# Side-chain substitutions in a minibinder against a cyclic nucleotide-binding protein

The target was a cyclic nucleotide-binding domain-containing protein from Bacteroidota. Its binding site consisted mostly of strands and loops, with hydrophobic side chains lying among charged and polar ones.

Target sequence: MFNLARGFRITDCSYTRLFSCRASDCSANRTILEQFRNHIHKFVNISDREFADIIGYFQVQTLKKKENILLEGQICKAQYFVLQGILRKFFINEKGGEQTTEFAIENWWMTETFSYLNQAPTEFYIQAVENTQVLILYRDAHDKMLEAHPAMEKYFRYIYQKAYAAAQMRIKFQYEHSREELYHFFRRSQPEFLQRVPQYLIASYLGFTPEYLSEIRRKSIS

Starting binder, a helical design of 90 residues: SIEAEGAEALIKNSRKIYREVKEKLASGELSKQEKKKVLRSGIRRLEKHFDDVENKLKVVKDPGVRALNKELRDLTKAIIKEFKEELRAL

Predicted structure:
């Protein structure tokens, strides 16, 4: 009950961490409501009344830069929607290095899907790259929401299908290209993202040392 | 609670990391440099748990959850200390 029905008024959620709040309970939540509503409406149509009930299944949490919302060994019980900021998913390899496997920016979801589906300990971390605000959808709230609001099944089916297709294209691309070619493709397709994310995390994502990435960048500019 | 379950999961994982590192070191198959890497990786994984629990102890009020987080803190700190001593000895 305390974690599922945790209703704190969101007066300073953007400046404090650790306590999730119901998305419906805060005046700052009007901006959150509008952003998320507009996002959902790209995929499905729902009435304002139905949306007001749907948002009651979510909680809001603010994360400071480098704060983890999921740690290795924990069971992932939620899906996270990025309202503002950046999440990354990573693991610590056998050499002690951090291998970043995924980023999520505004209007994207992040979940550790194996742990979420199987309710088994995760091998991953989910961490804020910068100060980040998320909507949290706990697994049991997700199931109850879909029973009460079947239209949202179409929304989530679309989200999951798009995520799966993108992941398969990334795998194909990795087989077709050297890691340097991956950087140049990424730079051309997502230049604003590359400017926003710290370079050492781009290196972590591509499997470069930060020094090697700097060398590649210098060659591209010069 | 989710908070209590989260702390319990990290306690179990810290013990798992300890066993895995000790088993690898005892195998007899690792070079000096490979042993250092195994210890560094284990230390970094446990430091993530320690950092999380340190932050949680600043805000968690429930006595039961606090007790679990104090156990986690003490456990991770002790294992990290042991692994760092072993790393220095290599």
């Amino acid at each position: 009950m305390f974690n599922l029905a945790r209703g704190f008024r969101i007066t300073d959620c953007s400046y404090t961490r650790l306590f999730s709040c119901r998305a419906s309970d805060c005046s700052a939540n009007r901006t959150i409501l509008e952003q998320f509503r507009n996002h959902i409406h790209k995929f499905v149509n729902i009435s304002d009344r139905e949306f007001a009930d749907i948002i009651g299944y979510f909680q809001v949490q603010t994360l400071k830069k480098k704060e983890n919302i999921l740690l290795e060994g924990q069971i992932c019980k939620a899906q996270y929607f990025v309202l503002q900021g950046i999440l990354r998913k990573f693991f610590i390899n056998e050499k002690g290095g951090e291998q970043t496997t995924e980023f999520a920016i505004e209007n994207w979801w992040m979940t550790e899907t194996f742990s979420y589906l199987n309710q088994a300990p995760t091998e991953f971390y989910i961490q804020a790259v910068e100060n980040t605000q998320v909507l949290i959808l706990y697994r049991d709230a997700h199931d109850k929401m879909l029973e009460a609001h079947p239209a949202m099944e179409k929304y989530f089916r679309y989200i999951y299908q798009k995520a799966y297709a993108a992941a398969q294209m990334r795998i194909k691309f990795q087989y077709e290209h050297s890691r340097e070619e991956l950087y140049h493709f990424f730079r051309r397709s997502q230049p604003e993202f590359l400017q926003r994310v710290p370079q050492y995390l781009i290196a972590s994502y591509l499997g470069f040392t930060p020094e090697y990435l700097s060398e590649i960048r210098r060659k591209s500019i010069s | 609670s989710i908070e209590a379950e989260g702390a319990e999961a990290l306690i179990k994982n810290s013990r798992k990391i300890y066993r895995e590192v000790k088993e690898k070191l005892a195998s007899g198959e690792l070079s000096k440099q490979e042993k250092k890497k195994v210890l560094r990786s284990g230390i970094r994984r446990l430091e993530k748990h320690f950092d999380d629990v340190e932050n949680k102890l600043k805000v968690v009020k429930d006595p039961g959850v606090r007790a679990l987080n104090k156990e986690l803190r003490d456990l991770t700190k002790a294992i990290i200390k042991e692994f760092k001593e072993e790393l220095r000895a290599l």

Every structure and binding outcome described here was computed, and none was measured.

Each mutant was compared with the reference, the best design up to that point, which at first was the starting binder.

## 1. Val59Thr

Val59Thr, in binder helix 2, was predicted to be tolerated. Valine had rested against target Leu18, whereas the more polar threonine kept no steady contact. That hydrophobic contact apparently contributed little, and the reference kept valine.

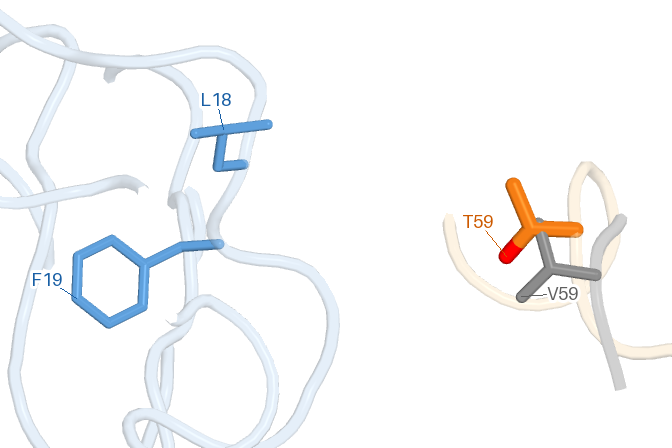
Val59Thr near target Leu18 and Phe19, with the old side chain gray, the new one orange and target residues blue. These views use one predicted model apiece and draw its polar contacts as dashes; the discussion ignores those that don't recur across predictions.

## 2. Lys56Leu

With Lys56Leu in helix 2, predicted binding was far weaker, so lysine stayed. It had made no consistent target contact, and the mutant could not be placed on the target with confidence. The contacts did not explain the loss.

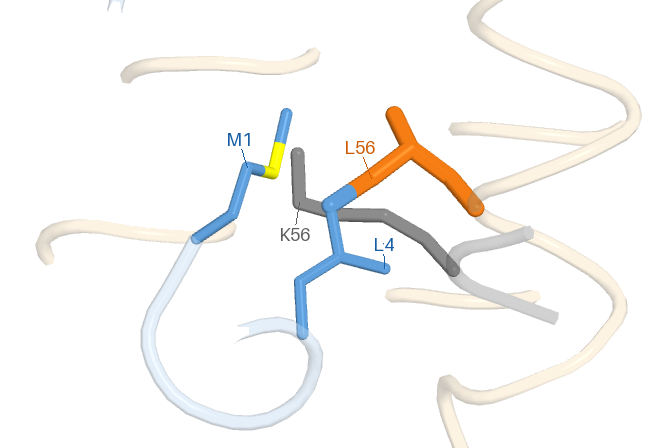
Lys56Leu with target Met1 and Leu4.

## 3. Ser1Asn

Ser1Asn, at the binder's amino terminus, was computed to be neutral and was not retained. Neither polar side chain engaged the target steadily, which probably explained the indifference.

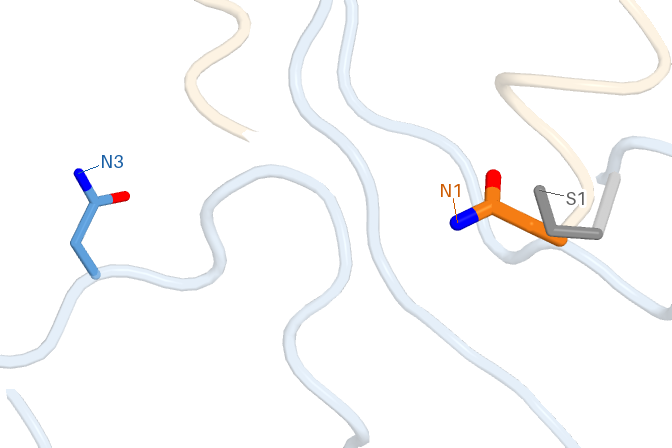
Ser1Asn with target Asn3.

## 4. Lys48Leu

Lys48Leu, in helix 2, made the modelled interaction far stronger. Lysine had lain against target Phe90, Ile92 and Tyr125 and formed a salt bridge with Glu98. Leucine kept the contacts with Ile92 and Tyr125. Meanwhile, binder Arg44 left target Gly96, giving up its backbone hydrogen bond there, and took over the bridge to Glu98.

A nonpolar side chain probably suited this hydrophobic patch better than a charged one, especially with a neighbor available to pair with the acid. This mutant became the reference.

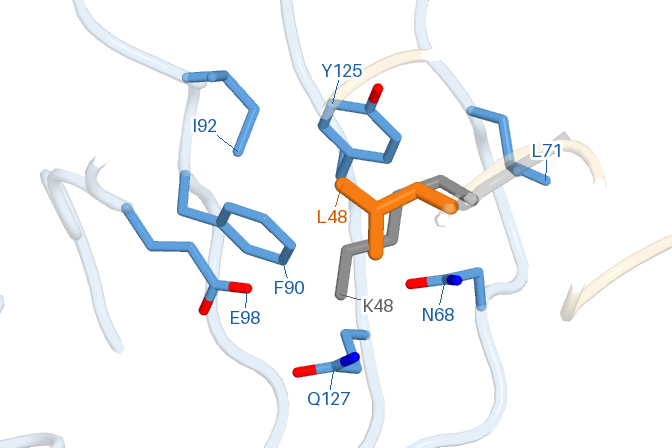
Lys48Leu among target residues including Phe90, Ile92, Glu98 and Tyr125.

## 5. Leu48Pro

At the same position, Leu48Pro was predicted to be damaging. Proline still met target Tyr125 but no longer reached Ile92. Elsewhere, binder Ala9 lost target Gln74, binder Leu10 gained target Leu71, and binder Arg44 regained its hydrogen bond and packing with target Gly96. Proline offers less surface and lacks the amide hydrogen a helix uses, so it may have both loosened the packing and distorted helix 2. Leucine was kept.

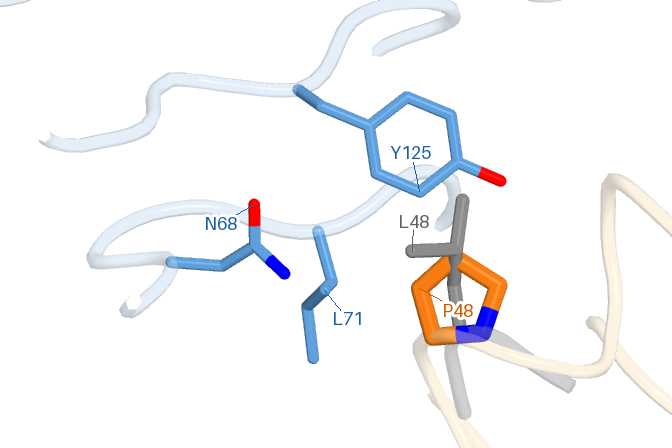
Leu48Pro with target Asn68, Leu71 and Tyr125, the old binder superimposed on the new pose.

## 6. Asn13Arg

Asn13Arg, in helix 1, left predicted binding about the same. Both residues lay against target Glu72 and Gly73, but arginine exchanged asparagine's hydrogen bond to the Glu72 backbone for salt bridges with target Glu72 and Glu123. Binder His49 switched from packing against Glu72 to bonding with its backbone. The new bridges may only have repaid the cost of ordering and desolvating a long side chain. Asparagine remained.

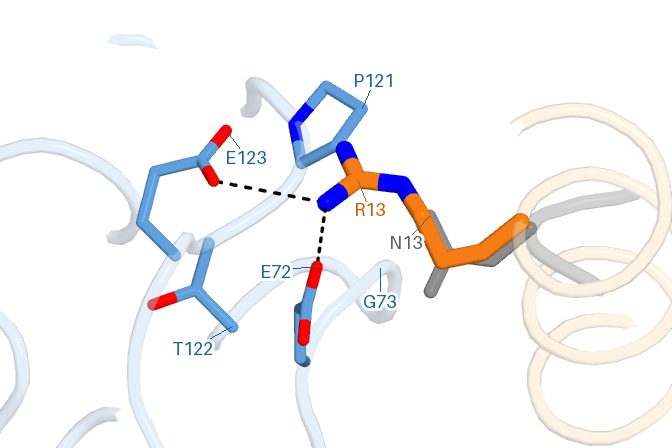
Asn13Arg with target residues including Glu72, Gly73 and Glu123.

## 7. Arg73Lys

The helix 3 substitution Arg73Lys was predicted to be tolerated, leaving the reference as it was. It preserved the positive charge at a position with no lasting target contact. Binder Arg44 picked up a contact with target Gly96, to no evident benefit.

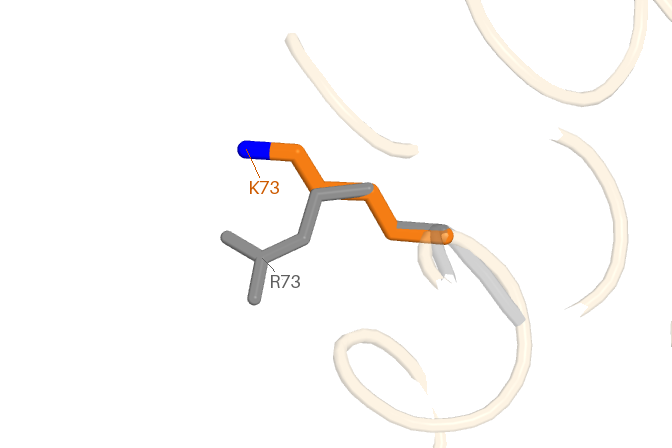
Arg73Lys, with no target residue near enough to be drawn.

## 8. Asp52Met

Asp52Met, in helix 2, was computed to be highly unfavorable and was dropped. Aspartate and methionine both contacted target Leu71, so the contacts offered no explanation. The shorter length or negative charge of aspartate may have mattered, even beside a hydrophobic partner.

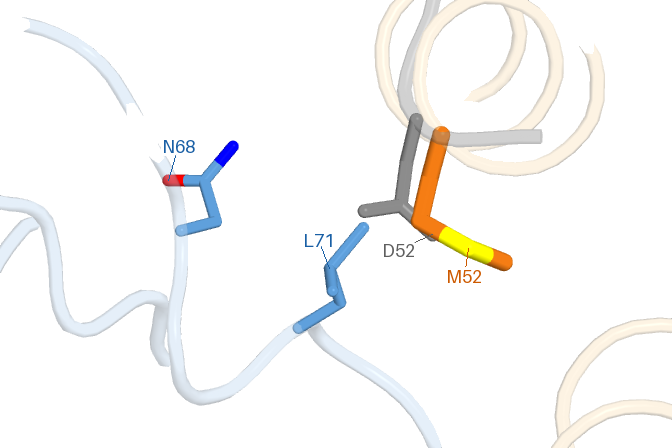
Asp52Met with target Asn68 and Leu71.

## 9. Asn13Met

The modelled interaction was essentially unchanged by Asn13Met in helix 1. Methionine stayed against target Glu72 and Gly73 but lost the hydrogen bond to the Glu72 backbone, which binder His49 again supplied in place of its own packing contact. Together with the arginine mutant, this suggested that asparagine's bond was replaceable, at least with His49 present. The substitution was not carried forward.

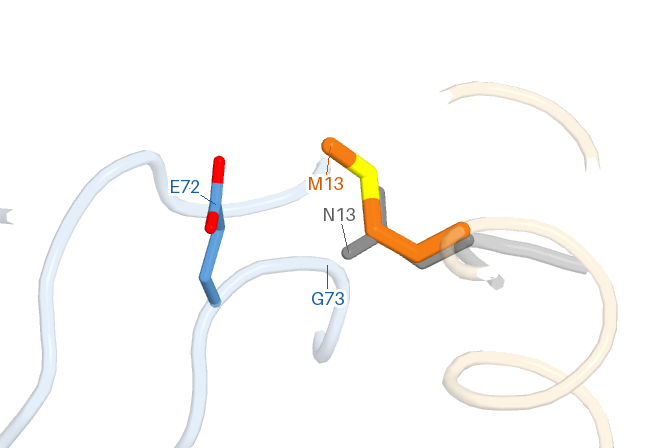
Asn13Met beside target Glu72 and Gly73.

## 10. Ile2Leu

Ile2Leu, at the start of helix 1, was computed to be neutral. Both isomers leaned against target Tyr138, so the branching of the side chain seemed unimportant. The reference kept isoleucine.

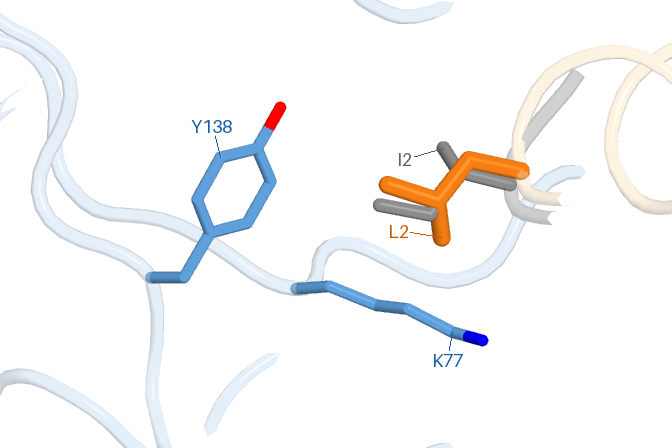
Ile2Leu with target Lys77 and Tyr138.

## 11. Ala9Gln

Predicted binding held steady with Ala9Gln in helix 1. Glutamine preserved alanine's contact with target Gln74 and also reached target Ile75, hydrogen bonding to its backbone. The added bond perhaps only replaced bonds to water, and alanine stayed.

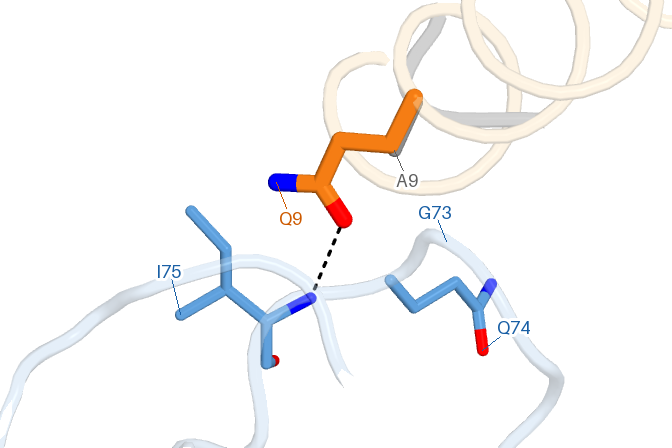
Ala9Gln with target Gly73, Gln74 and Ile75.

## 12. Lys37Asp

Lys37Asp, in helix 2, was predicted to be advantageous. Lysine had only grazed target Glu94 and Lys95, whereas aspartate settled against Lys95. Reversing the charge plausibly replaced repulsion from that loop lysine with attraction, although no salt bridge was seen. The substitution joined Lys48Leu in the reference.

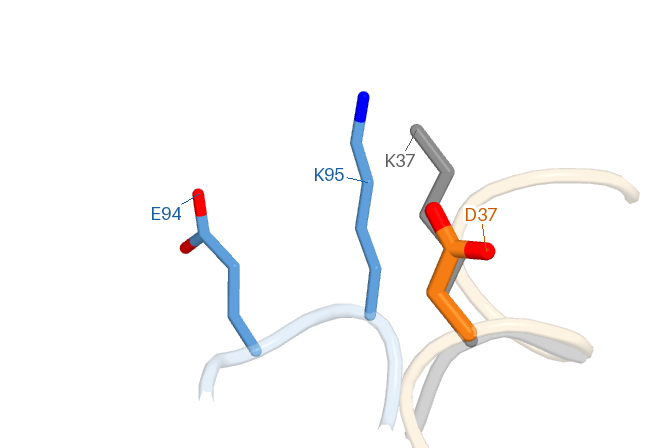
Lys37Asp beside target Glu94 and Lys95.

## 13. His49Ala

With His49Ala in helix 2, predicted binding was stronger. In the current reference, histidine made only glancing contact with target Leu71, Glu72 and Tyr125, and alanine merely brushed Leu71. No new contact explained the gain. Removing a bulky, poorly engaged polar group may have eased the fit, and alanine also favors helices. This mutant became the reference.

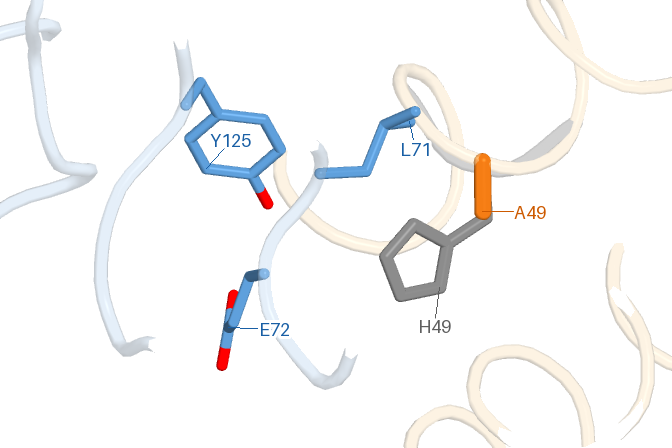
His49Ala with target Leu71, Glu72 and Tyr125.

## 14. Val38Asn

Val38Asn, also in helix 2, was predicted to be tolerated but was not adopted. Either side chain only skimmed target Glu94, probably too lightly for polarity to matter.

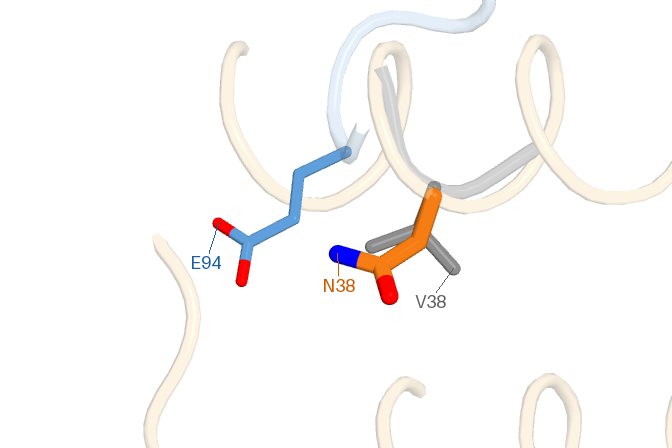
Val38Asn near target Glu94.

## 15. Ile2Pro

Ile2Pro made no appreciable difference to the modelled interaction. Proline lost isoleucine's contacts with target Phe2 and Tyr138, suggesting that they were dispensable. Helices accommodate proline more readily at their start than in their middle, which may explain the contrast with binder position 48. Isoleucine remained.

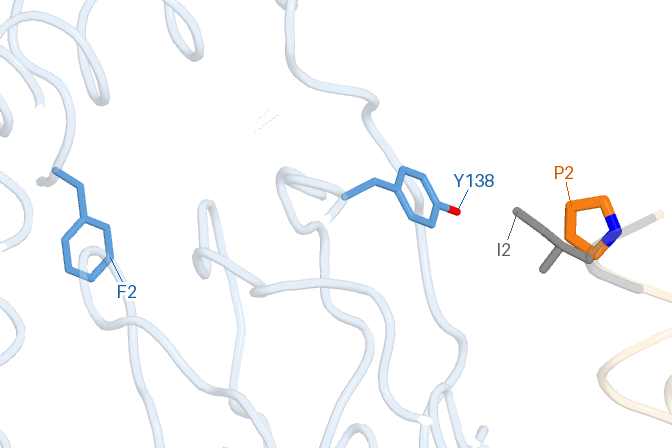
Ile2Pro with target Phe2 and Tyr138.

## The resulting design

The best design was Lys37Asp/Lys48Leu/His49Ala, whose predicted binding was far stronger than that of the starting binder. Its interface was modelled with confidence.

Final sequence: SIEAEGAEALIKNSRKIYREVKEKLASGELSKQEKKDVLRSGIRRLELAFDDVENKLKVVKDPGVRALNKELRDLTKAIIKEFKEELRAL

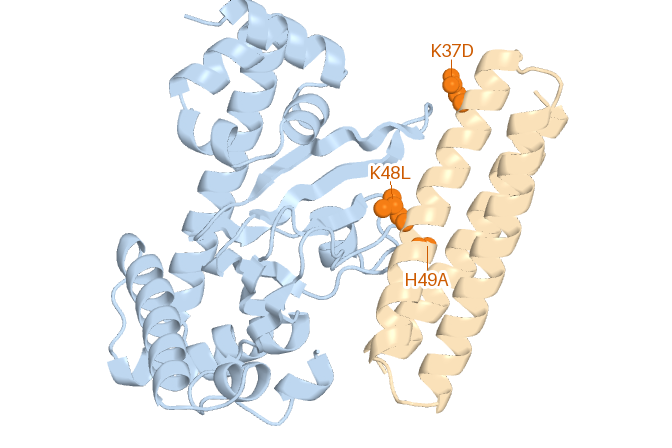
The final complex, with the target pale blue, the binder pale orange and the side chains that differ from the start as orange spheres.

## What the predictions favored

Binder helix 2 held the positions that mattered most. The predictions favored leucine at 48, which in the final complex lay against target Phe90, Ile92 and Tyr125. They also favored a small residue at 49, an acidic one at 37 beside target Lys95, and keeping Asp52 and Lys56.

Polar contacts surrounded this center: binder Arg44, Arg45 and Glu5 formed salt bridges with target Glu98, Glu72 and Lys77 respectively, and binder Ser41 bonded to the backbone of target Asn93. These positions were never varied, so their importance remained untested. Helix 1 lay along the target loop from Glu72 to Gln74 and accepted varied side chains at binder positions 2, 9 and 13, where extra polar contacts brought no predicted gain.

The predictions argued against lysine or proline at binder position 48, histidine at 49 and lysine at 37, and strongly against the hydrophobic replacements tried at 52 and 56.